# Tuning a nanobody against a DUF6017 protein

The target is a DUF6017 domain-containing protein from Faecalibacterium prausnitzii.

Target sequence: MLLRACPDDEDTIYQIVDLLVDTCSTKRKLLRVAGDDKPAEVVRSRFMKLNADHIRFVLKCLAESTAPVRNIKQYLLAALYNAPTTMQRYYQNQTNHDLLNRG

Starting nanobody, numbered sequentially along the chain: QVQLVETGGGLVQPGGSLRLSCAASGFESIFDITGWARQVPGKGLEWVSYITIVGIAYYQSSVKGRFTISRDNAKSTVYLQMNSLKPEDTAVYYCARGDLLRGVRRGGIPFEYWGQGTQVTVSS

Backbone model:
């Protein structure tokens, strides 16, 4: 479904799935995410909760980025790791804005 | 609880087409796959195709280019369009659910949950 809705992102979506599978299959105890070493079990737990909406959100963030992405894998790891929180905060801010503007 | 219900099997001549449908209920993470395996008469069970919730599709080499898997998340349904059917495609086709994080049974992703199966017969 996501590939049909976002055909221009096909390569990035494949990269995301490959990255997630590789990350969640690792035997390492620590994983570097957003410049910090994090327990692999914590990272894996976060990624197991991702859904298609989170992936769509990460693609939106990448498309809206104006800065060069020098390490796409590290960018995606950080964005995916934070997506459940960042997406919730983003849409909560839009909802509050809409409610205040509409009365 | 995962429930998988297949429809669309039948008898078709070589070169013909069939479309299998699988109503697949239950929660699905980004790592879950839904797809198809088949039991060929006199042979073991083999995976055919599977697709993720984000639409990434995988195909066994013997069906690549002839079969297309797709999904409609609004209807919770996965489809297998089978074109250019050959007698060797004759099998019971099972809808199945599995997980990308697990090893594959024999070079693919293992399926964990299974439907009842639907017969596909390709014969003149």
């Amino acid at each position: 479904m996501l590939l049909r809705a976002c055909p221009d992102d096909e390569d990035t979506i494949y990269q995301i799935v490959d990255l997630l599978v590789d990350t969640c299959s690792t035997k390492r105890k620590l994983l570097r995410v957003a410049g910090d070493d994090k327990p692999a079990e914590v990272v894996r737990s976060r990624f197991m909760k991702l859904n298609a909406d989170h992936i769509r959100f990460v693609l939106k963030c990448l498309a809206e980025s104006t800065a060069p992405v020098r390490n796409i894998k590290q960018y995606l790891l950080a964005a995916l790791y934070n997506a459940p929180t960042t997406m919730q905060r983003y849409y909560q801010n839009q909802t509050n804005h809409d409610l205040l503007n509409r009365g | 609880q995962v429930q998988l219900v297949e429809t669309g099997g039948g008898l078709v001549q070589p070169g013909g087409s069939l479309r299998l449908s699988c109503a697949a209920s239950g929660f699905e993470s980004i790592f879950d796959i839904t797809g198809w395996a088949r039991q060929v008469p006199g042979k073991g069970l083999e995976w055919v195709s599977y697709i993720t919730i984000v639409g990434i599709a995988y195909y066994q080499s013997s069906v690549k280019g002839r079969f297309t898997i797709s999904r409609d998340n609004a209807k919770s349904t996965v489809y297998l369009q089978m074109n250019s059917l050959k007698p060797e495609d004759t099998a019971v086709y099972y809808c199945a659910r599995g997980d990308l994080l697990r090893g594959v049974r024999r070079g693919g992703i293992p399926f964990e949950y299974w439907g009842q199966g639907t017969q596909v017969t390709v014969s003149s």

Every structure here, and the effect of every mutation, is computed rather than measured.

## CDR2, CDR3 and the target's helices

Problem: The binder's I56, in CDR2, rests against the target's helical residues I13, Y14 and V17. For predicted binding, is I56->Y an improvement or a regression?

Solution: A regression, so the starting design remains the parent sequence, the best so far and the base for the next mutant. The model cannot place this mutant reliably. A tyrosine ring may be too bulky for the space that isoleucine fills.

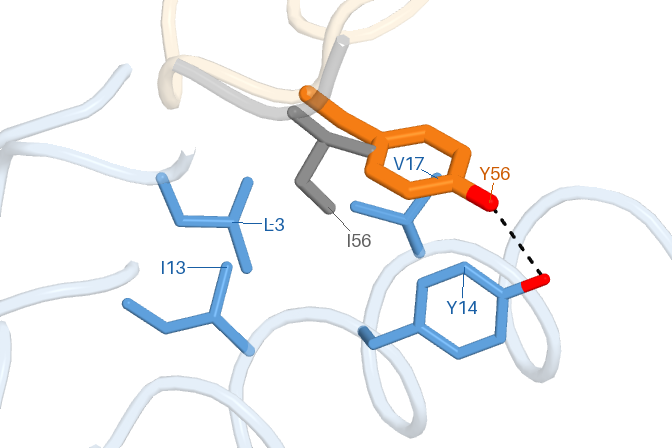
The binder's I56->Y, with the old side chain in gray, the new one in orange and target residues L3, I13, Y14 and V17 in blue. Dashes in these pictures mark polar contacts in a single prediction; the discussion ignores those that don't recur across predictions.

Problem: The binder's S29 (CDR1) grazes target M48, and its G55 (CDR2) grazes target M1 and L3. Its I56 meets target I13, Y14 and V17, while its L101 (CDR3) covers target V21, C24 and M48. After S29->D, G55->K, I56->T and L101->Y, is predicted binding up, down or flat?

Solution: Down, with no dependable bound structure. Adding charges and polar groups beside a greasy surface is a plausible cause, but the blame cannot be assigned to any one mutation.

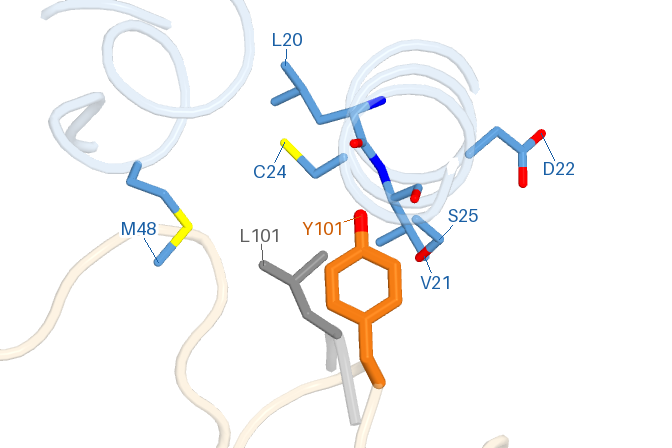
L101->Y, with the mutant laid onto the parent's pose, near target V21, C24, S25 and M48.

Problem: What does L101->W alone, replacing the binder leucine that lies against target V21, C24 and M48, do to the modelled strength of the complex?

Solution: It weakens it, and the binder's position becomes uncertain. Tryptophan is hydrophobic too, which suggests that this patch cares about size and shape as well.

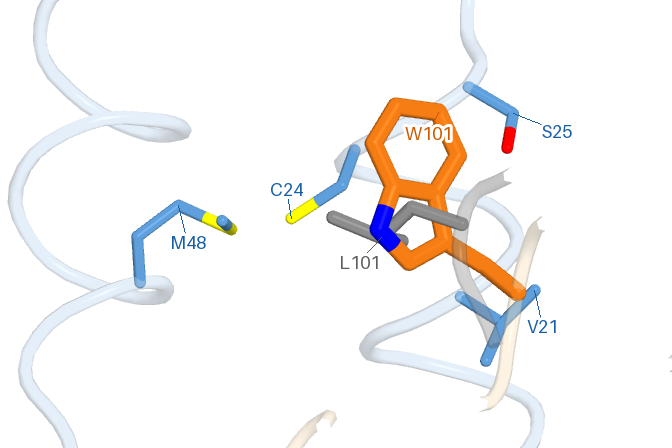
L101->W beside target V21, C24, S25 and M48.

Problem: The binder's V54 (CDR2) touches target L2 and A52 and shares a backbone hydrogen bond with target L3. Its L100 (CDR3) leans on target V21. Would we expect a mutant with V54->Q and L100->I to bind less well than the parent sequence?

Solution: Yes, weaker binding is expected, and no clear docking emerges. Glutamine brings a polar amide to a nonpolar contact, and isoleucine moves a branch closer to the backbone. Either could be responsible.

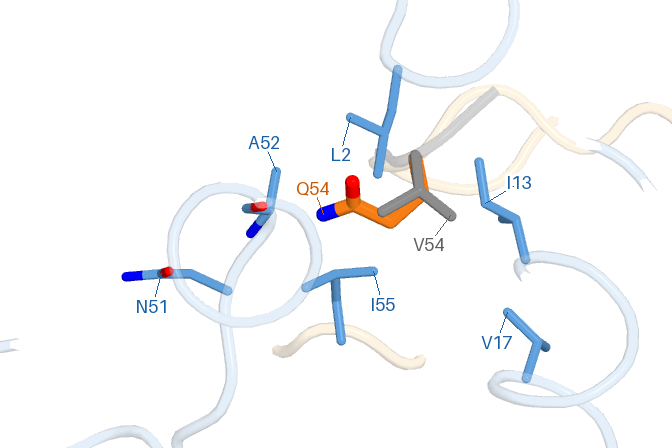
V54->Q, with the mutant laid onto the parent's pose, among target L2, I13, V17 and A52.

Problem: V54->W changes only the binder valine next to target L2, L3 and A52. Should we worry that it might wreck binding?

Solution: Yes, binding is predicted to worsen. The model finds no convincing arrangement, perhaps because the large indole keeps the two backbones too far apart to hydrogen bond.

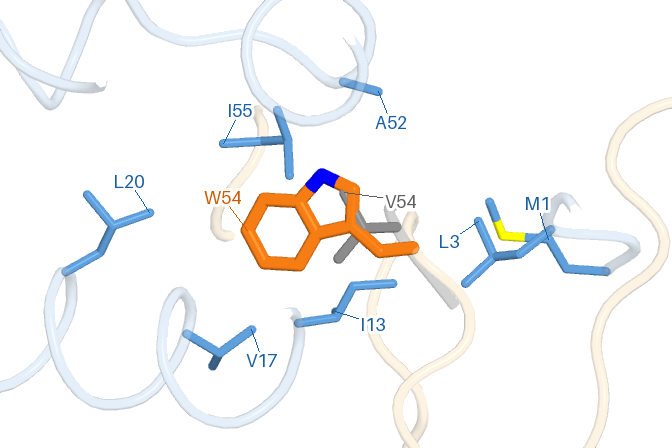
V54->W among target L3, I13, V17, A52 and I55.

Problem: The binder's S29 and G55 lightly touch target M48 and M1/L3, respectively, while its I56 and L101 sit on the patches around target V17 and V21. Is combining S29->G, G55->T, I56->R and L101->T a predicted improvement or a regression?

Solution: A regression, without a trustworthy pose. Trading two hydrophobic contact residues for a charged arginine and a small polar threonine is the likely cost, though the individual effects are not separated.

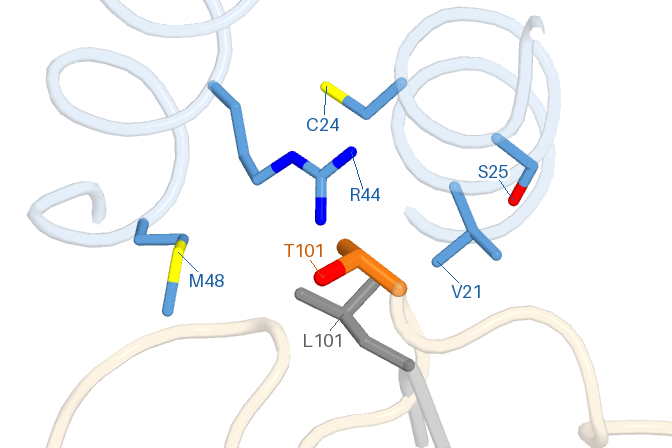
L101->T near target V21, C24, R44 and M48.

Problem: I56->L swaps the binder isoleucine on target I13, Y14 and V17 for its isomer. Does predicted binding go up, go down or stay flat?

Solution: Up, and this mutant becomes the parent sequence. Leucine keeps those contacts and also reaches target L3, although the binder's I30 loses touch with target I55. Shifting the branch may improve the fit without adding bulk or polarity.

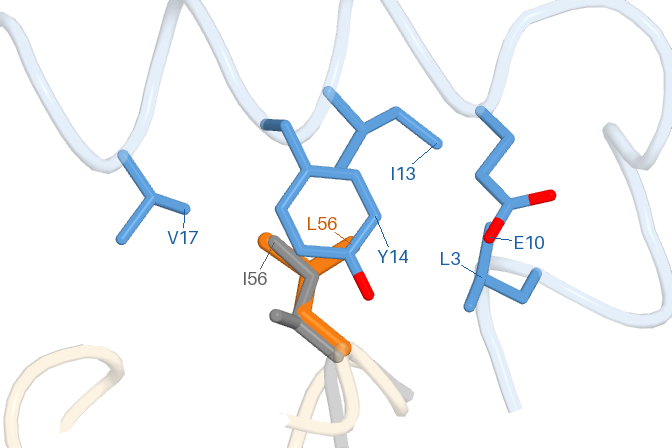
I56->L beside target L3, I13, Y14 and V17.

## CDR1, CDR3 and their neighbors

Problem: The binder's F31 (CDR1) spreads over target L20, V21, C24, F47 and M48, sharing V21, C24 and M48 with the binder's L101. What do F31->L and L101->Y together do to the predicted strength of the complex?

Solution: They weaken it. L31 retains only target L20 and M48, while Y101 meets target C24, R44 and M48, so neither covers V21. The binder's S29 and I30 gain hydrogen bonds to the target backbone, but its A57 and Y58 let go of target Y14. The losses may simply outweigh the gains.

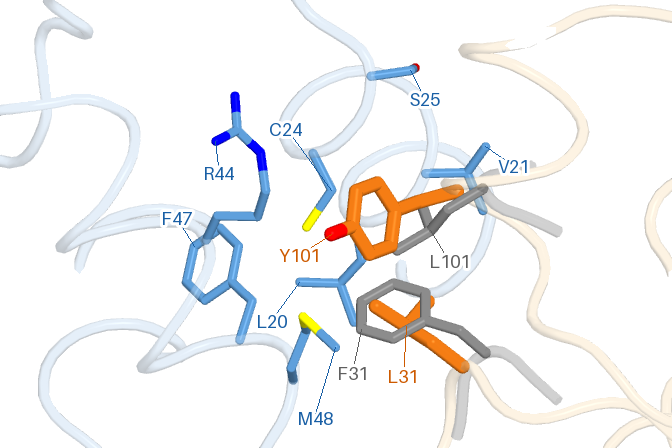
F31->L and L101->Y against target L20, V21, C24, R44, F47 and M48.

Problem: Now L101->Y is made alone, with the binder's F31 intact. Should we anticipate weaker binding once the leucine on target V21, C24 and M48 is replaced?

Solution: Yes, far weaker binding is predicted, with no settled pose. As with tryptophan, a ring seems to fit poorly here. The milder loss alongside F31->L hints that a smaller neighbor leaves tyrosine more room.

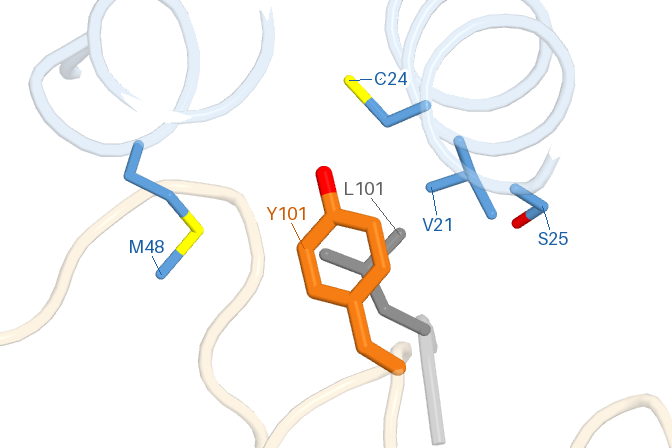
L101->Y beside target V21, C24, S25 and M48.

Problem: The binder's I109, in CDR3, makes no lasting contact with the target. Is there reason to fear I109->M?

Solution: No, it is predicted to enhance binding, and M109 joins the parent sequence. Methionine has no consistent contact with the target either, so the contacts do not explain the gain.

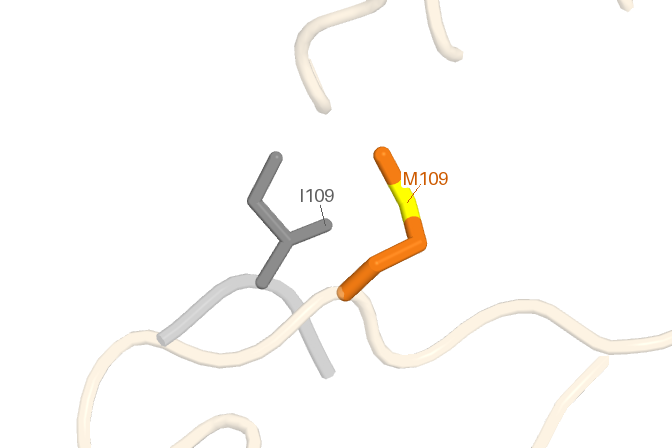
I109->M, with no target residue close enough to be drawn.

Problem: In CDR1, S29 brushes target M48, I30 lies against target L50 and N51, and F31 covers target L20, V21, C24, F47 and M48. In CDR2, L56 meets target I13, Y14 and V17. Do S29->N, I30->V, F31->L and the reversion L56->I add up to an improvement or a regression in predicted binding?

Solution: An improvement, and all four are carried forward. N29 rests on target M48 and hydrogen bonds to its backbone. V30 keeps the old contacts, adds target I55 and forms a backbone hydrogen bond with target L50. L31 touches just target L20 and C24, I56 holds the same patch as before, and the binder's A57 and Y58 release target Y14. Smaller side chains at 30 and 31 may let CDR1 settle closer, but no single mutation can take the credit.

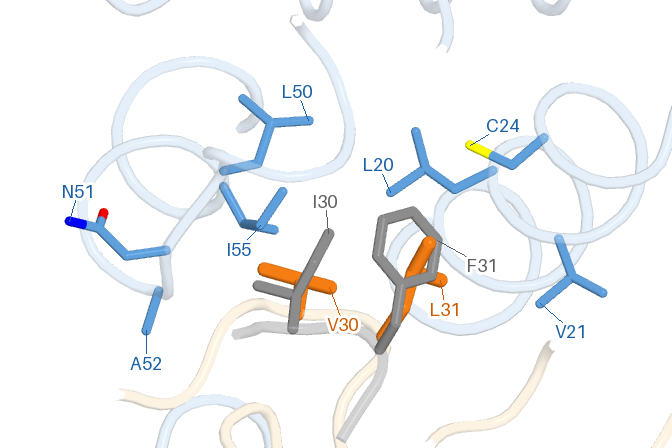
I30->V and F31->L near target L20, C24, L50, N51 and I55.

## The CDR1 and CDR2 contacts

Problem: I56->G removes the binder side chain that sits on target I13, Y14 and V17. Is predicted binding up, down or flat?

Solution: Sharply down. Glycine only skims target I13 and Y14. The binder's A57 and Y58 regain target Y14, but CDR1 loses its hydrogen bonds to target M48 and L50 and its contact with N51. An aliphatic side chain at 56 probably helps seat the whole binder.

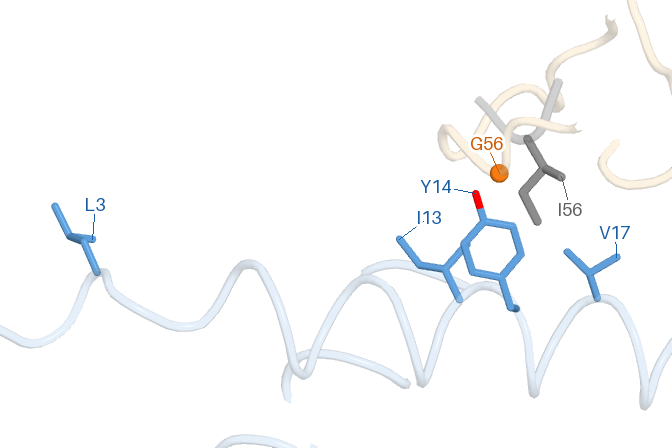
I56->G beside target L3, I13, Y14 and V17.

Problem: The binder's N29 touches target M48 and hydrogen bonds to its backbone. What does N29->F do to the modelled strength of the complex?

Solution: It weakens it greatly. Phenylalanine still contacts M48, but its side chain cannot make the hydrogen bond. Elsewhere, the binder's L31 gains target V21 and its V54 loses target A52, suggesting that the bulky ring also nudges the binder out of position.

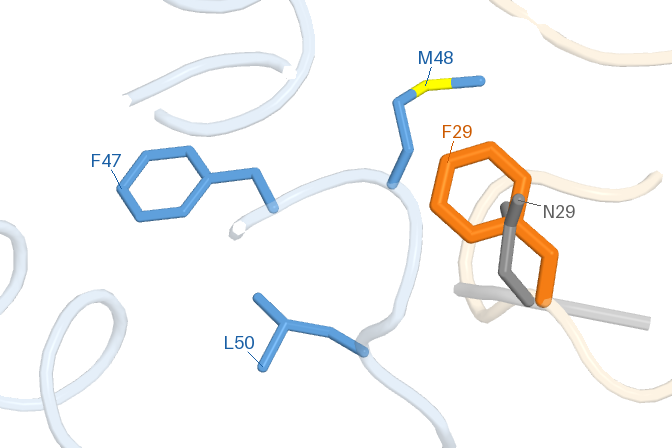
N29->F near target F47, M48 and L50.

Problem: N29->G also removes the binder's hydrogen bond to target M48, and I53->V trims a CDR2 residue that rests on target N51 and A52. Would we expect the double mutant to bind less well than the parent sequence?

Solution: No, better binding is expected, and both mutations enter the parent sequence. G29 only brushes target M48, L50 and N51, and V53 is similarly light on target M1, L2 and A52. Meanwhile the binder's D99, in CDR3, comes into contact with target M48. Less bulk may allow a closer approach.

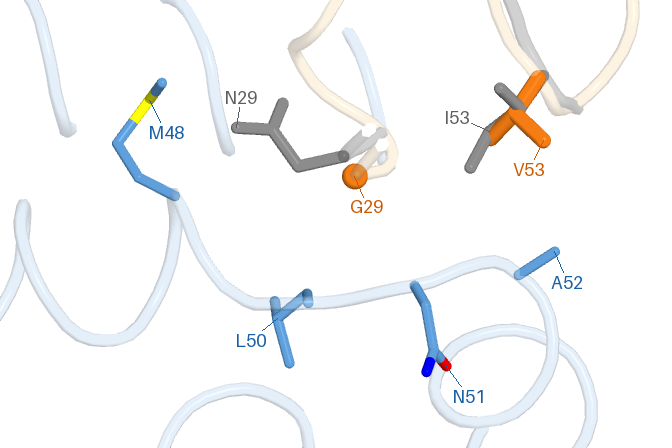
N29->G and I53->V near target M48, L50, N51 and A52.

Problem: G29->N restores asparagine where the binder's glycine skims target M48, L50 and N51, leaving its V53 in place. Should we worry about binding?

Solution: Yes, it is predicted to worsen, so glycine stays. Asparagine recovers its contact and hydrogen bond with target M48, but the binder's D99 loses that residue. This mutant isolates a benefit of G29, and suggests that small size or backbone flexibility is worth more here than the hydrogen bond.

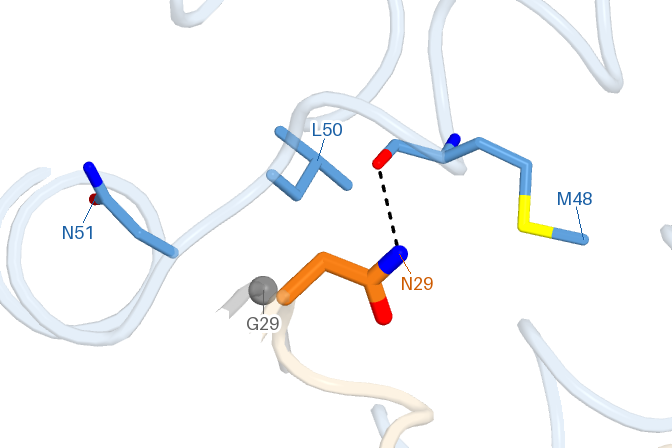
G29->N beside target M48, L50 and N51.

Problem: The binder's V54 now nestles among target L2, I13 and A52, with its backbone bonded to target L3. Is V54->M a predicted improvement or a regression?

Solution: A large regression. Methionine keeps target I13 and A52 but loses L2 and the hydrogen bond to L3, and the binder's framework residue R71 parts from target M1. The longer side chain probably disturbs the backbone pairing that compact valine allows.

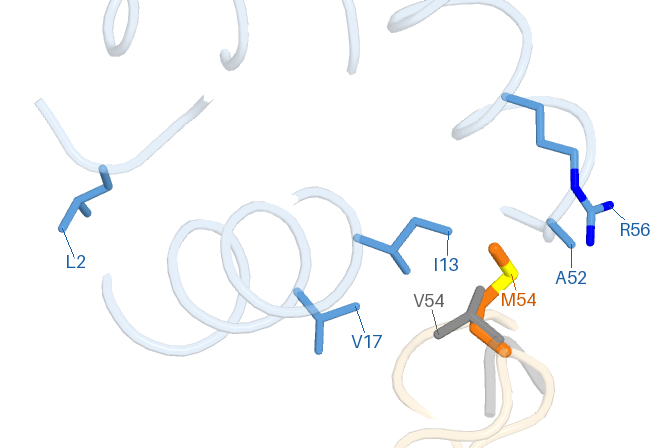
V54->M among target L2, I13, V17, A52 and R56.

## Around target V21 and M48

Problem: The binder's F27 (CDR1) lies against target K49, and its V53 grazes target M1, L2 and A52. Its D99 and L100 touch target M48 and V21, respectively. After F27->R, V53->A, D99->I and L100->V, is predicted binding up, down or flat?

Solution: Far down, and the model no longer docks the binder with confidence. Arginine may be repelled by target K49, and valine may fall short of target V21, but with four simultaneous mutations these are guesses.

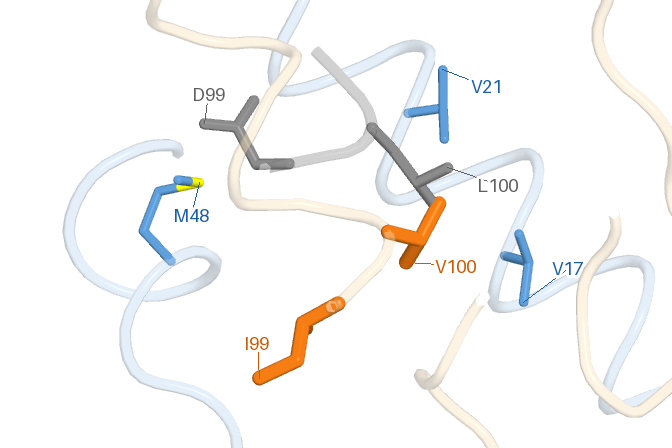
L100->V and D99->I near target V17, V21 and M48.

Problem: L100->S changes only the binder leucine that leans on target V21. What does it do to the predicted strength of the complex?

Solution: It weakens it severely, leaving no reliable pose. A small polar serine presumably cannot cover this hydrophobic spot, so a modest-looking contact may matter a great deal.

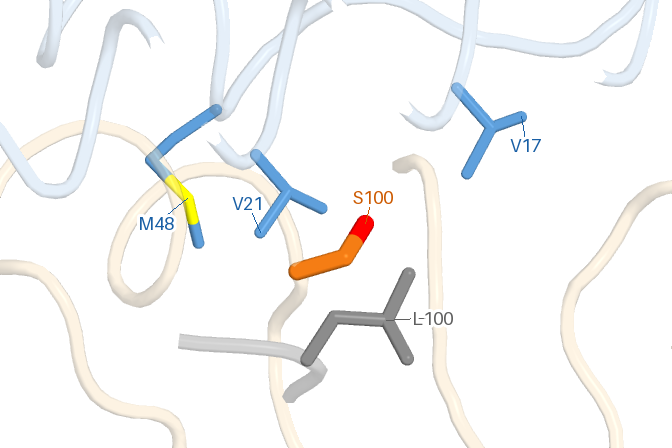
L100->S, with the mutant laid onto the parent's pose, near target V17, V21 and M48.

## What this target wants

The best design is the mutant that introduced N29->G and I53->V. It differs from the start by S29->G, I30->V, F31->L, I53->V and I109->M, and is predicted to bind far better, with a confidently modelled interface.

Final sequence: QVQLVETGGGLVQPGGSLRLSCAASGFEGVLDITGWARQVPGKGLEWVSYITVVGIAYYQSSVKGRFTISRDNAKSTVYLQMNSLKPEDTAVYYCARGDLLRGVRRGGMPFEYWGQGTQVTVSS

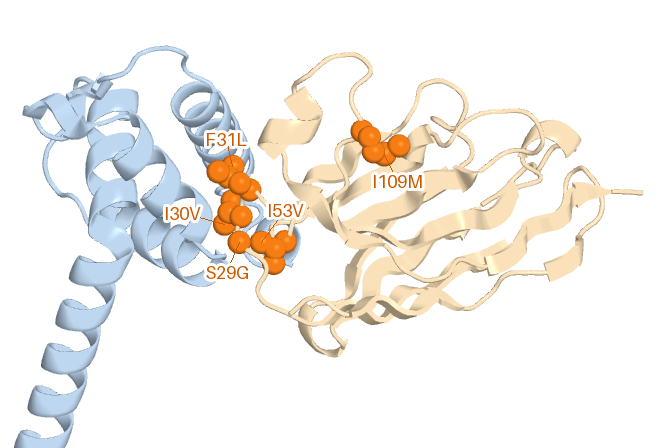
The whole final complex, with the target in pale blue, the binder in pale orange and the side chains that differ from the start as orange spheres.

The predictions favor medium-sized aliphatic side chains against the target's hydrophobic helices. Binder position 56 suits isoleucine or leucine against target Y14 and V17. Leucines at binder positions 100 and 101 cover target V21, with L101 extending to target C24, R44 and M48. The binder's L31 meets target L20, F47 and M48, though it entered the design only alongside other mutations.

They also favor compact residues where the backbones meet: the binder's V54 hydrogen bonds to target L3, and its V30 to target L50, with glycine preferred next door at 29. The binder's F27, R71 and D99 add contacts with target K49, M1 and M48, respectively, and its M109 helps for reasons the contacts do not reveal.

The predictions argue against aromatic rings at binder positions 29, 54, 56 and 101, a longer side chain at 54, and cutting back to glycine at 56 or serine at 100. On this surface, a close hydrophobic fit appears to count for more than added bulk.